The target was the plasmid maintenance system killer protein from a Chitinophagaceae bacterium: MITSITHKGLRKFYEEGDAALLDNRYLIKLEMIMSALDAITEEKDITALGKNIHKLKGNYEGYWSLNITGNLRMIFKFEKQNILNIDLVDYH

The starting antibody Fv was: VH: QVQLVESGGGVVQPGGSLRLSCAASGFEFSDSGMHWVRQVPGKGLEWVAIISSSTNSKYYADSVQGRFTISRDNSKKTLFLRMNSLRAEDTAVYYCAKDLGIYLVLPYWGQGTLVTVSS VL: DIQMTQSPSTLSASVGDRVTITCRASQGIDDDLAWYQQKPGKAPKLLIYKADSLESGVPSRFSGSGSGTEFTLTITSLQPEDFATYYCQQFYIGVTFGQGTKVEIK

Predicted structure:
């Protein structure tokens, strides 16, 4: 279950349906990913999401990363059946 | 096993309306994103619409925006496509499909229902 | 809007042949590409997703490759049941299908 969303634009979209702070090109993808994350109850559910999901290192140790497009990724923590601190990150 | 069965196709005049249904079984319907895809006989595939699971967000191809409405009834495990202001170019076989979660790929399809728009 | 162009439109081949079908995207789509097989009167069947991942139950003679703008589907030893129309589909931004490639018996 999703319990916190760090990214302001994604939070407004998820909680209010307001997409004004997001790129319209990716809304369908973001919606589908958020729905899948909300259904997660155990770690194996995360690895079943797809082939391009993995744990992060360095400054994001303990986070998971899921590719959206190119260098745009969605990151989050998994803790006690909950998905926390969902954010969108652009890596170069 | 996942099963999808479309119904409601038929012959309709230009400007008319039609509602397609898709009966679903073999998966948790309320948790699934559902799609309509159409194919003109002898031609290629065209994606038409998606309805998301939990938020019921709806997205449409430009060719049908404003004329078609996708909807779902989770208690009946049924997907709908209401088609208004129908045109000759809307003549196609309409498929109901279920996606693969976070990828917009379609491993499960119904067998389709034919819509013919002619006078 | 991302356009997907397949080549060739029609391909004649014999059982046992190696067949290659190309799909080009109008812009970069990373590996957000799928391949489908469709036989007359039937719904499409998913073969490959994410450019090179084989769907469960699909024979290993099917393989996919490519990234960015150019992708290929390869059948290494064509079987009688492989005569069909093949479609590529992008899912980078929305969903768009290629126009199809019909594989016919020579």
């Amino acid at each position: 279950m999703i319990t916190s969303i760090t990214h302001k634009g994604l939070r407004k979209f998820y909680e209010e349906g307001d997409a004004a702070l997001l790129d319209n090109r990716y809304l369908i993808k973001l919606e589908m990913i958020m729905s899948a994350l909300d259904a997660i109850t155990e770690e194996k559910d995360i690895t079943a999401l797809g082939k391009n999901i993995h744990k992060l290192k360095g400054n994001y140790e303990g986070y998971w990363s899921l590719n959206i497009t190119g260098n745009l990724r969605m990151i989050f923590k998994f803790e006690k059946q909950n998905i926390l601190n969902i954010d969108l990150v652009d890596y170069h | 096993q996942v099963q999808l069965v479309e119904s409601g196709g038929g012959v309709v005049q230009p400007g008319g309306s039609l509602r397609l249904s898709c009966a679903a079984s073999g998966f948790e319907f309320s948790d699934s994103g559902m799609h309509w895809v159409r194919q003109v006989p002898g031609k290629g595939l065209e994606w038409v619409a998606i309805i998301s699971s939990s938020t019921n967000s709806k997205y449409y191809a430009d060719s049908v925006q404003g004329r078609f409405t996708i909807s779902r009834d989770n208690s009946k495990k049924t997907l709908f496509l209401r088609m208004n202001s129908l045109r000759a170019e809307d003549t196609a076989v309409y498929y109901c499909a279920k996606d693969l979660g976070i990828y917009l790929v379609l491993p499960y399809w119904g067998q389709g229902t034919l819509v013919t728009v002619s006078s | 809007d991302i356009q997907m162009t397949q080549s060739p439109s029609t391909l004649s081949a014999s059982v046992g042949d190696r067949v290659t079908i190309t799909c080009r995207a109008s812009q970069g789509i990373d590996d957000d590409l799928a391949w489908y097989q469709q036989k007359p009167g039937k719904a499409p069947k998913l073969l490959i997703y994410k450019a090179d991942s084989l769907e469960s139950g699909v024979p290993s003679r099917f393989s996919g490759s490519g990234s960015g703008t150019e992708f290929t589907l390869t059948i290494t030893s064509l079987q009688p049941e492989d005569f069909a129309t093949y479609y590529c589909q992008q899912f980078y931004i929305g969903v768009t299908f290629g126009q199809g490639t019909k594989v016919e018996i020579k």

The site comprised a helical stretch from Leu27 to Ala36, the preceding Arg25 and Tyr26, and neighboring patches around Lys51 and Thr69. The VH CDR-H2 loop faced Glu31 and Ser35, CDR-H3 lay across Met32, Ile33 and Leu49, and VL aspartates paired with Lys29 and Lys51. Antibody residues carry a VH or VL label and are numbered sequentially along each chain; unlabeled residues belong to the target. All structures and binding outcomes here came from computation, not experiment.

The first candidate combined VH serine 52 to aspartate with VL aspartate 52 to arginine, serine 53 to arginine and phenylalanine 91 to isoleucine. Introduced into the parent sequence, these produced a large loss in predicted binding, and no reliable complex emerged. VH Ser52 had hydrogen-bonded to Glu31, while VL Asp52 and Ser53 had engaged Lys51. The mutations put like charges at both places, so repulsion was plausible, though no single culprit was isolated.

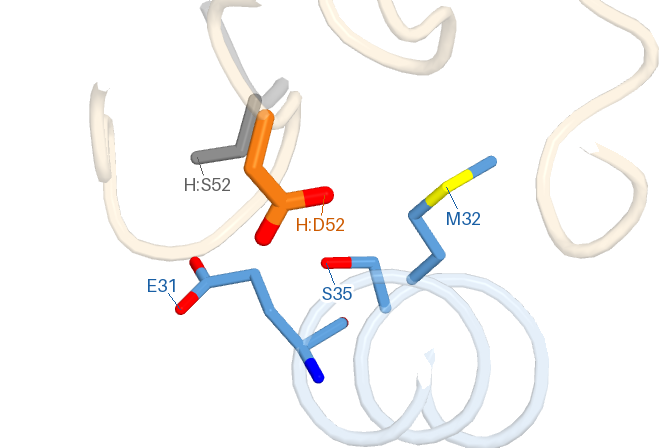
VH serine 52 to aspartate, overlaid on the parent pose near Glu31, Met32 and Ser35, with the old side chain gray, the new one orange and target residues blue. The close-ups each come from a single predicted structure, whose polar contacts are dashed; the text counts only contacts that most of the models share.

Benchmarked against the parent sequence, the candidate with VH glycine 101 to valine and VL tyrosine 92 to aspartate ranked lower for predicted binding. VL Asp92 formed a salt bridge to Lys29 and a hydrogen bond to Thr69, replacing the tyrosine's backbone bond and packing. VH Val101, like the glycine, only grazed Met32. Meanwhile VH Ile102 left Ile33 and VH Tyr103 lost its bond to the Lys51 backbone, which may have outweighed the new polar contacts.

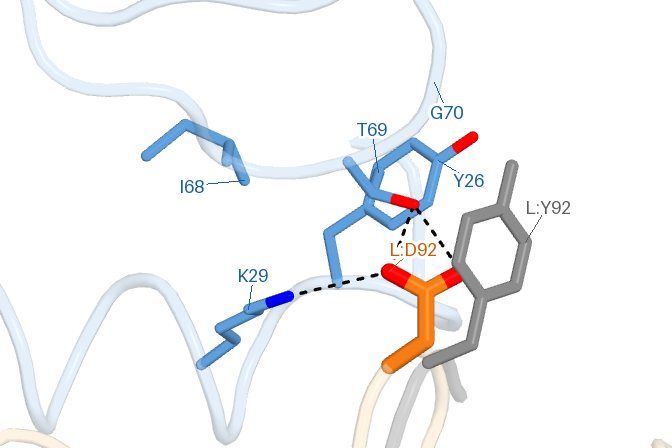
VL tyrosine 92 to aspartate, with Tyr26, Lys29, Thr69 and Gly70.

VH aspartate 99 to tryptophan with VL aspartate 32 to tyrosine seemed to hurt modelled binding, and left the pose uncertain. VH Asp99 had rested against Met32, and VL Asp32 had formed the salt bridge to Lys29. Crowding by the rings or loss of that charge pair could have been responsible.

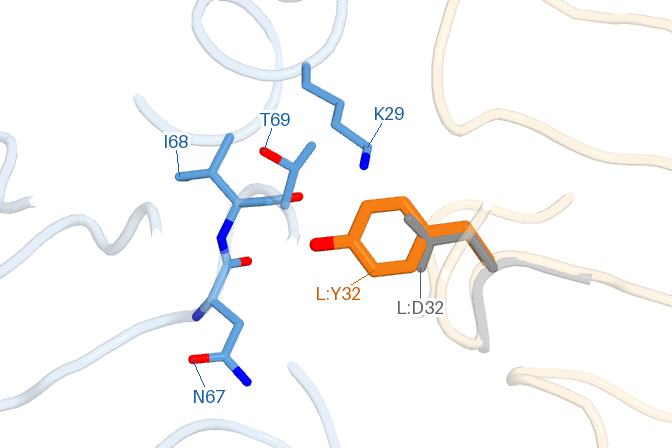
VL aspartate 32 to tyrosine, overlaid on the parent pose near Lys29, Ile68 and Thr69.

VL aspartate 31 to lysine and isoleucine 93 to valine together produced a loss in predicted binding, again without a dependable pose. VL Asp31 had sat at the fringe of Lys51 and Asn52, where another positive charge could be unwelcome. VL Ile93 had packed against Arg25 and Tyr26, and valine offered less reach.

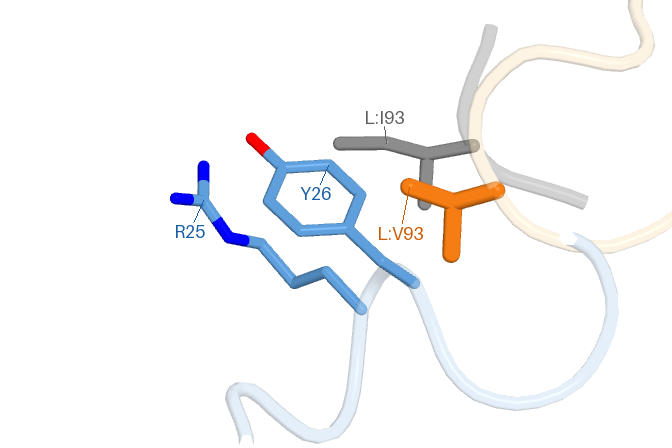
VL isoleucine 93 to valine, beside Arg25 and Tyr26.

The candidate pairing VH aspartate 99 to tryptophan with VL aspartate 32 to leucine ranked far below the parent sequence for predicted binding. It could not be placed with confidence. Leucine had no way to replace the Lys29 salt bridge, but the recurring tryptophan beside Met32 remained an equally possible cause.

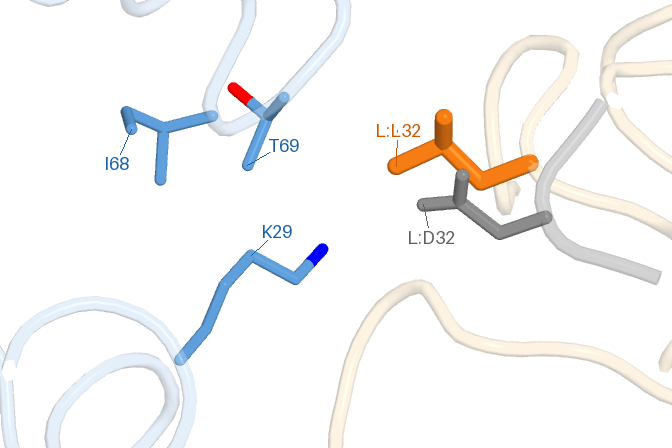
VL aspartate 32 to leucine, with Lys29, Ile68 and Thr69.

VH tyrosine 103 to isoleucine with VL isoleucine 93 to phenylalanine appeared to weaken computed binding. VL Phe93 kept Arg25 and Tyr26 and also reached Thr69, and VL Asp31 gained a salt bridge to Lys51. However, VH Ile103 made no lasting contact where the tyrosine had covered Gly50 and bonded to the Lys51 backbone. Contacts with Glu31, Met32 and Lys51 also lapsed elsewhere, suggesting that the tyrosine helped seat the interface.

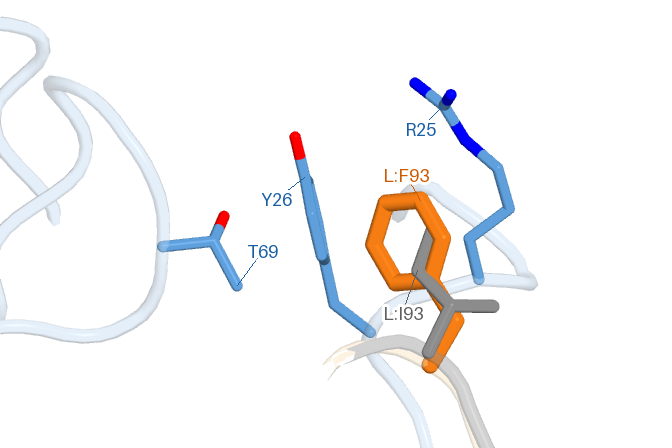
VL isoleucine 93 to phenylalanine, against Arg25, Tyr26 and Thr69.

Introduced into the parent sequence, VL aspartate 31 to glutamate and aspartate 32 to glycine produced a large loss in predicted binding, with no trustworthy pose. The first mutation preserved a peripheral charge near Lys51, whereas the second removed the partner of Lys29. VL Asp32 had now been replaced by aromatic, aliphatic and minimal residues, always in losing candidates, which pointed to its carboxylate without isolating it.

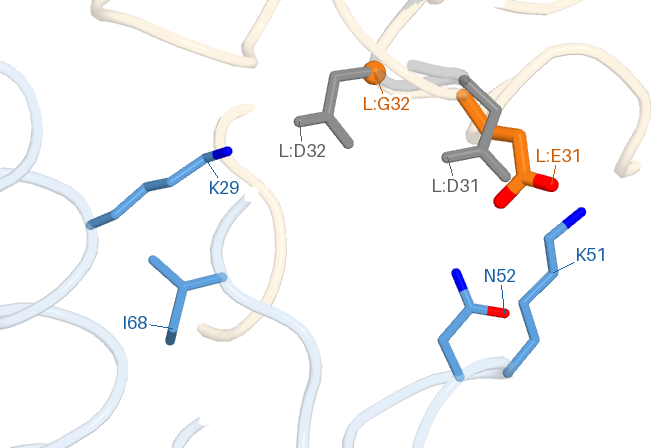
VL aspartate 31 to glutamate and aspartate 32 to glycine, overlaid on the parent pose near Lys29, Lys51 and Asn52.

A candidate carrying VH threonine 55 to serine, plus VL aspartate 52 to asparagine, phenylalanine 91 to aspartate and isoleucine 93 to phenylalanine, ranked lower for modelled binding. VH Ser55 let go of Glu31, VL Asn52 let go of Lys51, and VL Phe93 retained only Arg25. VL Asp91 stayed marginal to Lys29 despite its complementary charge. VL Asp32 gained a hydrogen bond to Thr69, but packing on Met32, Leu49 and Thr69 thinned, consistent with a generally looser fit.

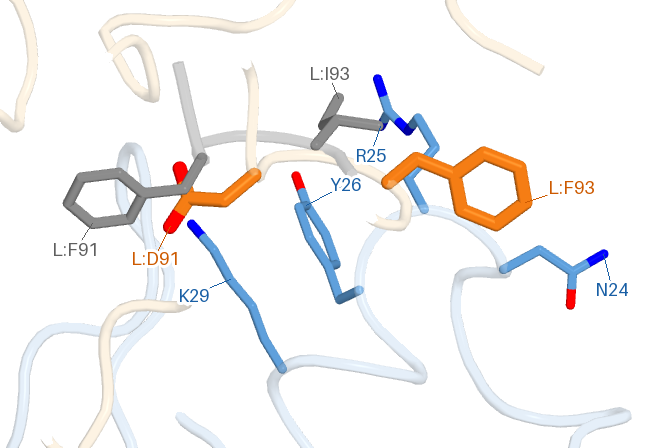
VL isoleucine 93 to phenylalanine and phenylalanine 91 to aspartate, with Arg25, Tyr26 and Lys29.

VH tyrosine 59 to phenylalanine with VL aspartate 52 to lysine seemed not to matter for predicted binding, and the parent sequence was kept. VH Phe59 preserved the packing on Leu27 and Ile28 and added Glu31. The charge reversal abolished the salt bridge to Lys51, and VL Lys50 also stopped packing there. Either that bridge was worth little or the phenylalanine compensated.

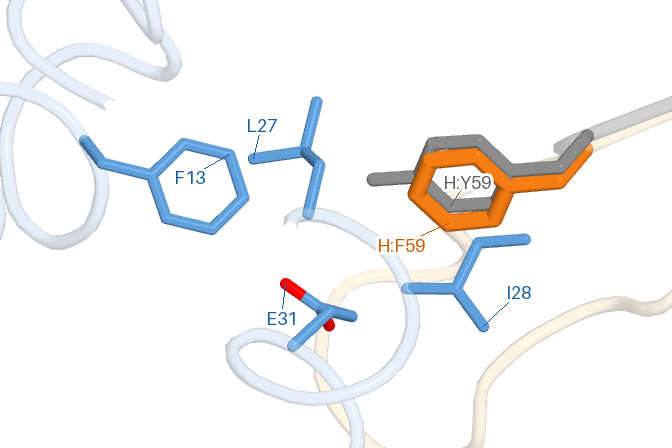
VH tyrosine 59 to phenylalanine, with Phe13, Leu27, Ile28 and Glu31.

VH serine 52 to isoleucine and leucine 104 to isoleucine produced a large gain in predicted binding, and this candidate became the parent sequence. VH Ile52 gave up the hydrogen bond to Glu31 but still packed against it, while VH Ile104 kept Met32 and released Ile28. Around them, VH Ile50 came onto Met32, VH Ser53 bonded to Ser35 and VH Tyr59 bonded to Glu31, although VH Ser57 lost its packing there. The pair probably seated VH more snugly on the helix, with neighboring hydroxyls satisfying the glutamate.

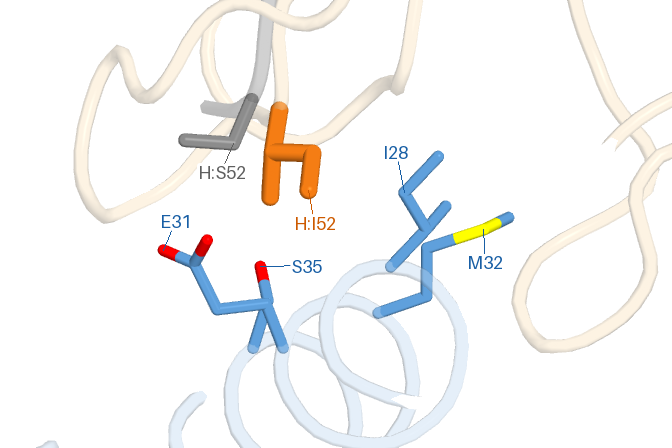
VH serine 52 to isoleucine, with Ile28, Glu31, Met32 and Ser35.

Against this new parent sequence, VH isoleucine 52 to tyrosine with VL aspartate 52 to glutamine ranked far lower for predicted binding. VH Tyr52 packed on Glu31 and Met32, but VH Ile50 lost Met32 and VH Tyr103 lost both Gly50 and the Lys51 backbone. VL Gln52 merely brushed Lys51. Since losing that salt bridge had been tolerated once, an oversized ring shifting VH seemed the likelier explanation.

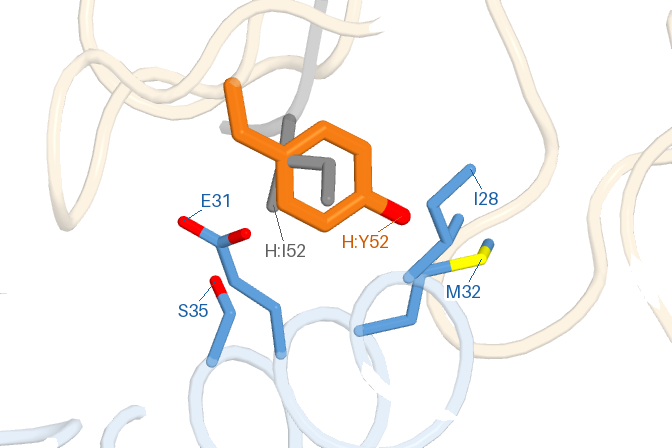
VH isoleucine 52 to tyrosine, with Ile28, Glu31, Met32 and Ser35.

VH isoleucine 102 to leucine with VL aspartate 30 to glutamine seemed to hurt computed binding. The leucine kept Ile33 and Leu49, while the glutamine traded a hydrogen bond to the Gly70 backbone for packing on Thr69. VH Tyr103 again came away from Gly50 and Lys51, perhaps because different branching next door had nudged the loop.

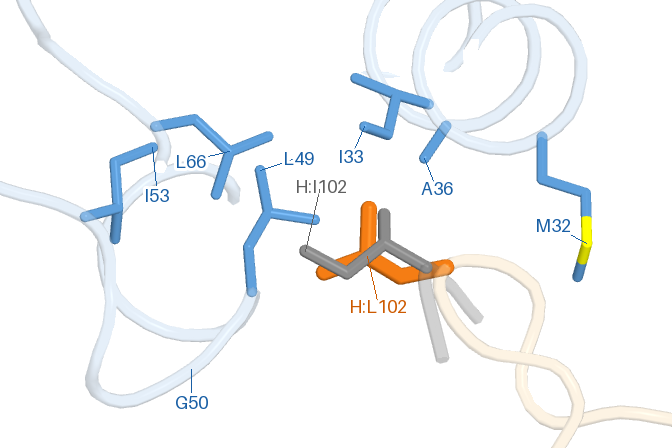
VH isoleucine 102 to leucine, among Met32, Ile33, Ala36, Leu49 and Gly50.

Introduced together, VH serine 53 to alanine and glycine 101 to glutamine, with VL tyrosine 92 to histidine and isoleucine 93 to valine, produced a gain in predicted binding and were carried forward. VL His92 kept the backbone bond to Lys29 and the packing on Thr69, and added another hydrogen bond to Lys29. VH Gln101 extended lightly toward Ala36, Ala48 and Leu49. VH Ala53 lost the bond to Ser35, and VL Val93 lost Tyr26. The added contacts may have outweighed these losses, but credit could not be apportioned.

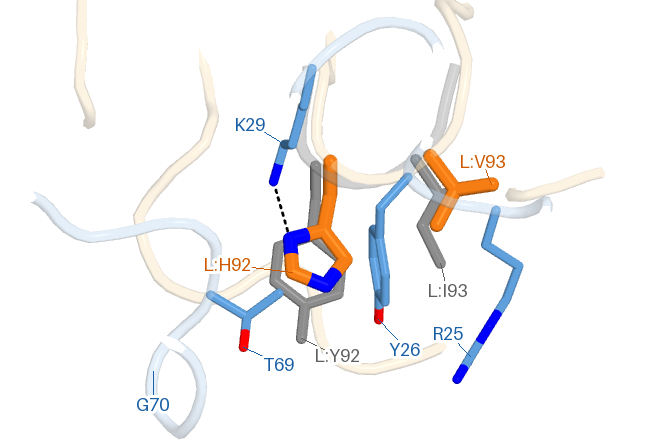
VL tyrosine 92 to histidine and isoleucine 93 to valine, with Arg25, Tyr26, Lys29 and Thr69.

Benchmarked against the updated parent sequence, VH isoleucine 52 to threonine with VL tyrosine 49 to serine ranked far lower for modelled binding. VH Thr52 restored a hydrogen bond to Glu31 but lost the Met32 packing that isoleucine had by then acquired. Other VH contacts with Glu31, Ser35 and Gly50 also disappeared. Nonpolar bulk appeared more useful here than a hydroxyl, although the VL framework mutation, with no steady target contact before or after, could have acted indirectly.

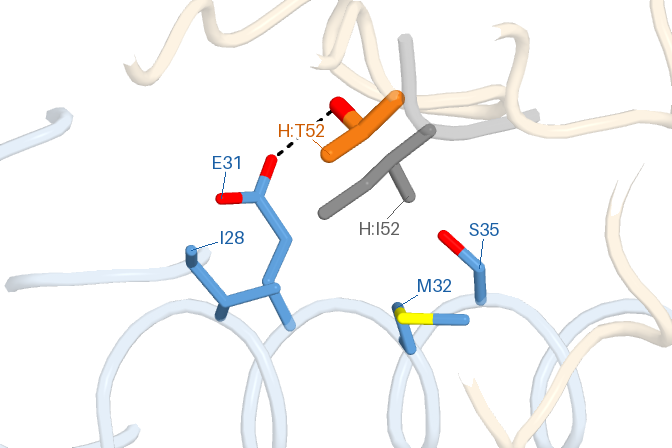
VH isoleucine 52 to threonine, with Ile28, Glu31, Met32 and Ser35.

VH glycine 33 to asparagine with serine 54 to glycine seemed to help predicted binding, and both entered the parent sequence. VH Asn33 newly skimmed Met32 and Ser35, while VH Gly54 surrendered the serine's bonds and packing with Ser35. Instead, the VH Ala53 backbone bonded to Ser35, and VH Gln101 settled onto Ala36 and Leu49. VH Thr55 lost packing on Glu31, and VL His92 lost its added bond to Lys29. The benefit probably came from repositioned loops, since the mutated residues themselves touched little.

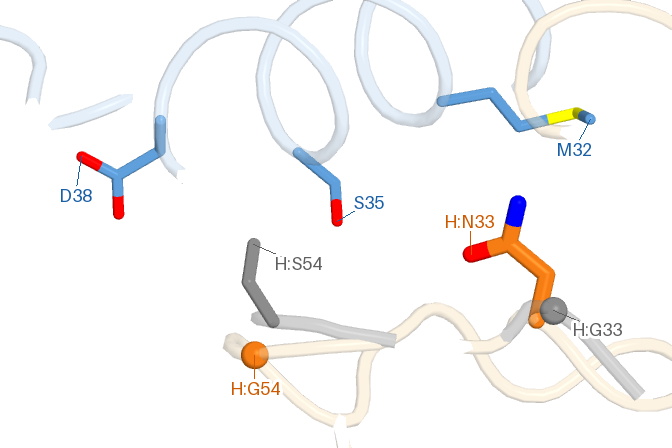
VH serine 54 to glycine and glycine 33 to asparagine, near Met32, Ser35 and Asp38.

VL aspartate 52 to glutamate with histidine 92 to tyrosine produced no net change in predicted binding, so the parent sequence stood. VL Glu52 kept the charge but not the salt bridge to Lys51. VL Tyr92 reproduced the histidine's contacts with Lys29 and Thr69, suggesting that either ring served in this background.

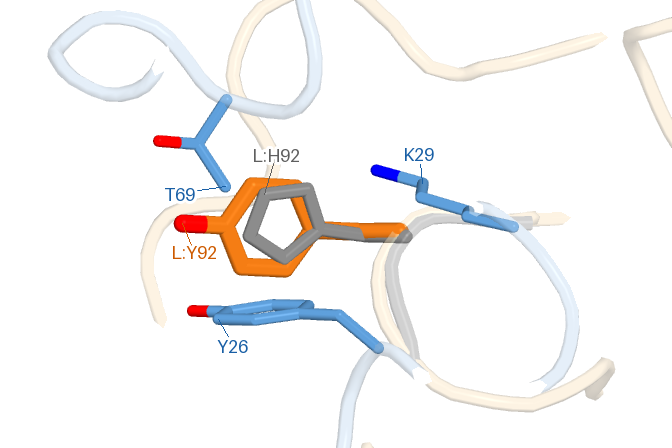
VL histidine 92 to tyrosine, with Tyr26, Lys29 and Thr69.

The best design was therefore the fifteenth candidate, which had a confidently modelled interface and ranked far above the start for predicted binding: VH: QVQLVESGGGVVQPGGSLRLSCAASGFEFSDSNMHWVRQVPGKGLEWVAIIIAGTNSKYYADSVQGRFTISRDNSKKTLFLRMNSLRAEDTAVYYCAKDLQIYIVLPYWGQGTLVTVSS VL: DIQMTQSPSTLSASVGDRVTITCRASQGIDDDLAWYQQKPGKAPKLLIYKADSLESGVPSRFSGSGSGTEFTLTITSLQPEDFATYYCQQFHVGVTFGQGTKVEIK

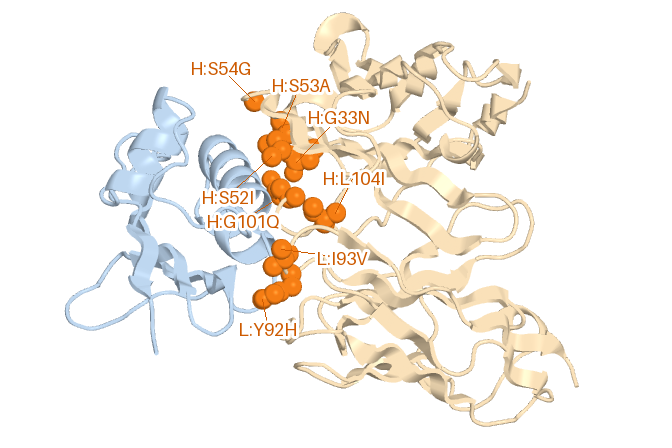
The final complex, with the target pale blue, the antibody pale orange and side chains that differ from the start as orange spheres.

Overall, the predictions favored nonpolar cover over the target helix, with polar partners around it, though every comparison involved combined mutations. Isoleucines at VH 50, 52 and 104 covered Met32, while VH Ile102 and Gln101 together covered Ile33, Ala36 and Leu49. Hydroxyls from VH Thr55, Ser57 and Tyr59 served Glu31, the tyrosine also packing on Leu27 and Ile28, and a backbone bond from VH Ala53 sufficed for Ser35. The models favored keeping VH Tyr103 against Gly50 and Lys51, VL Asp32 against Lys29, VL Asp30 at Gly70, and a ring at VL 92 beside Thr69. Valine at VL 93 was enough for Arg25, and the VL Asp52 salt bridge appeared dispensable. The changes to avoid, on these predictions, were an acidic, small polar or bulky aromatic replacement for VH Ile52, tryptophan at VH 99, loss of the VL 32 carboxylate, and anything that pulled VH Tyr103 off the target.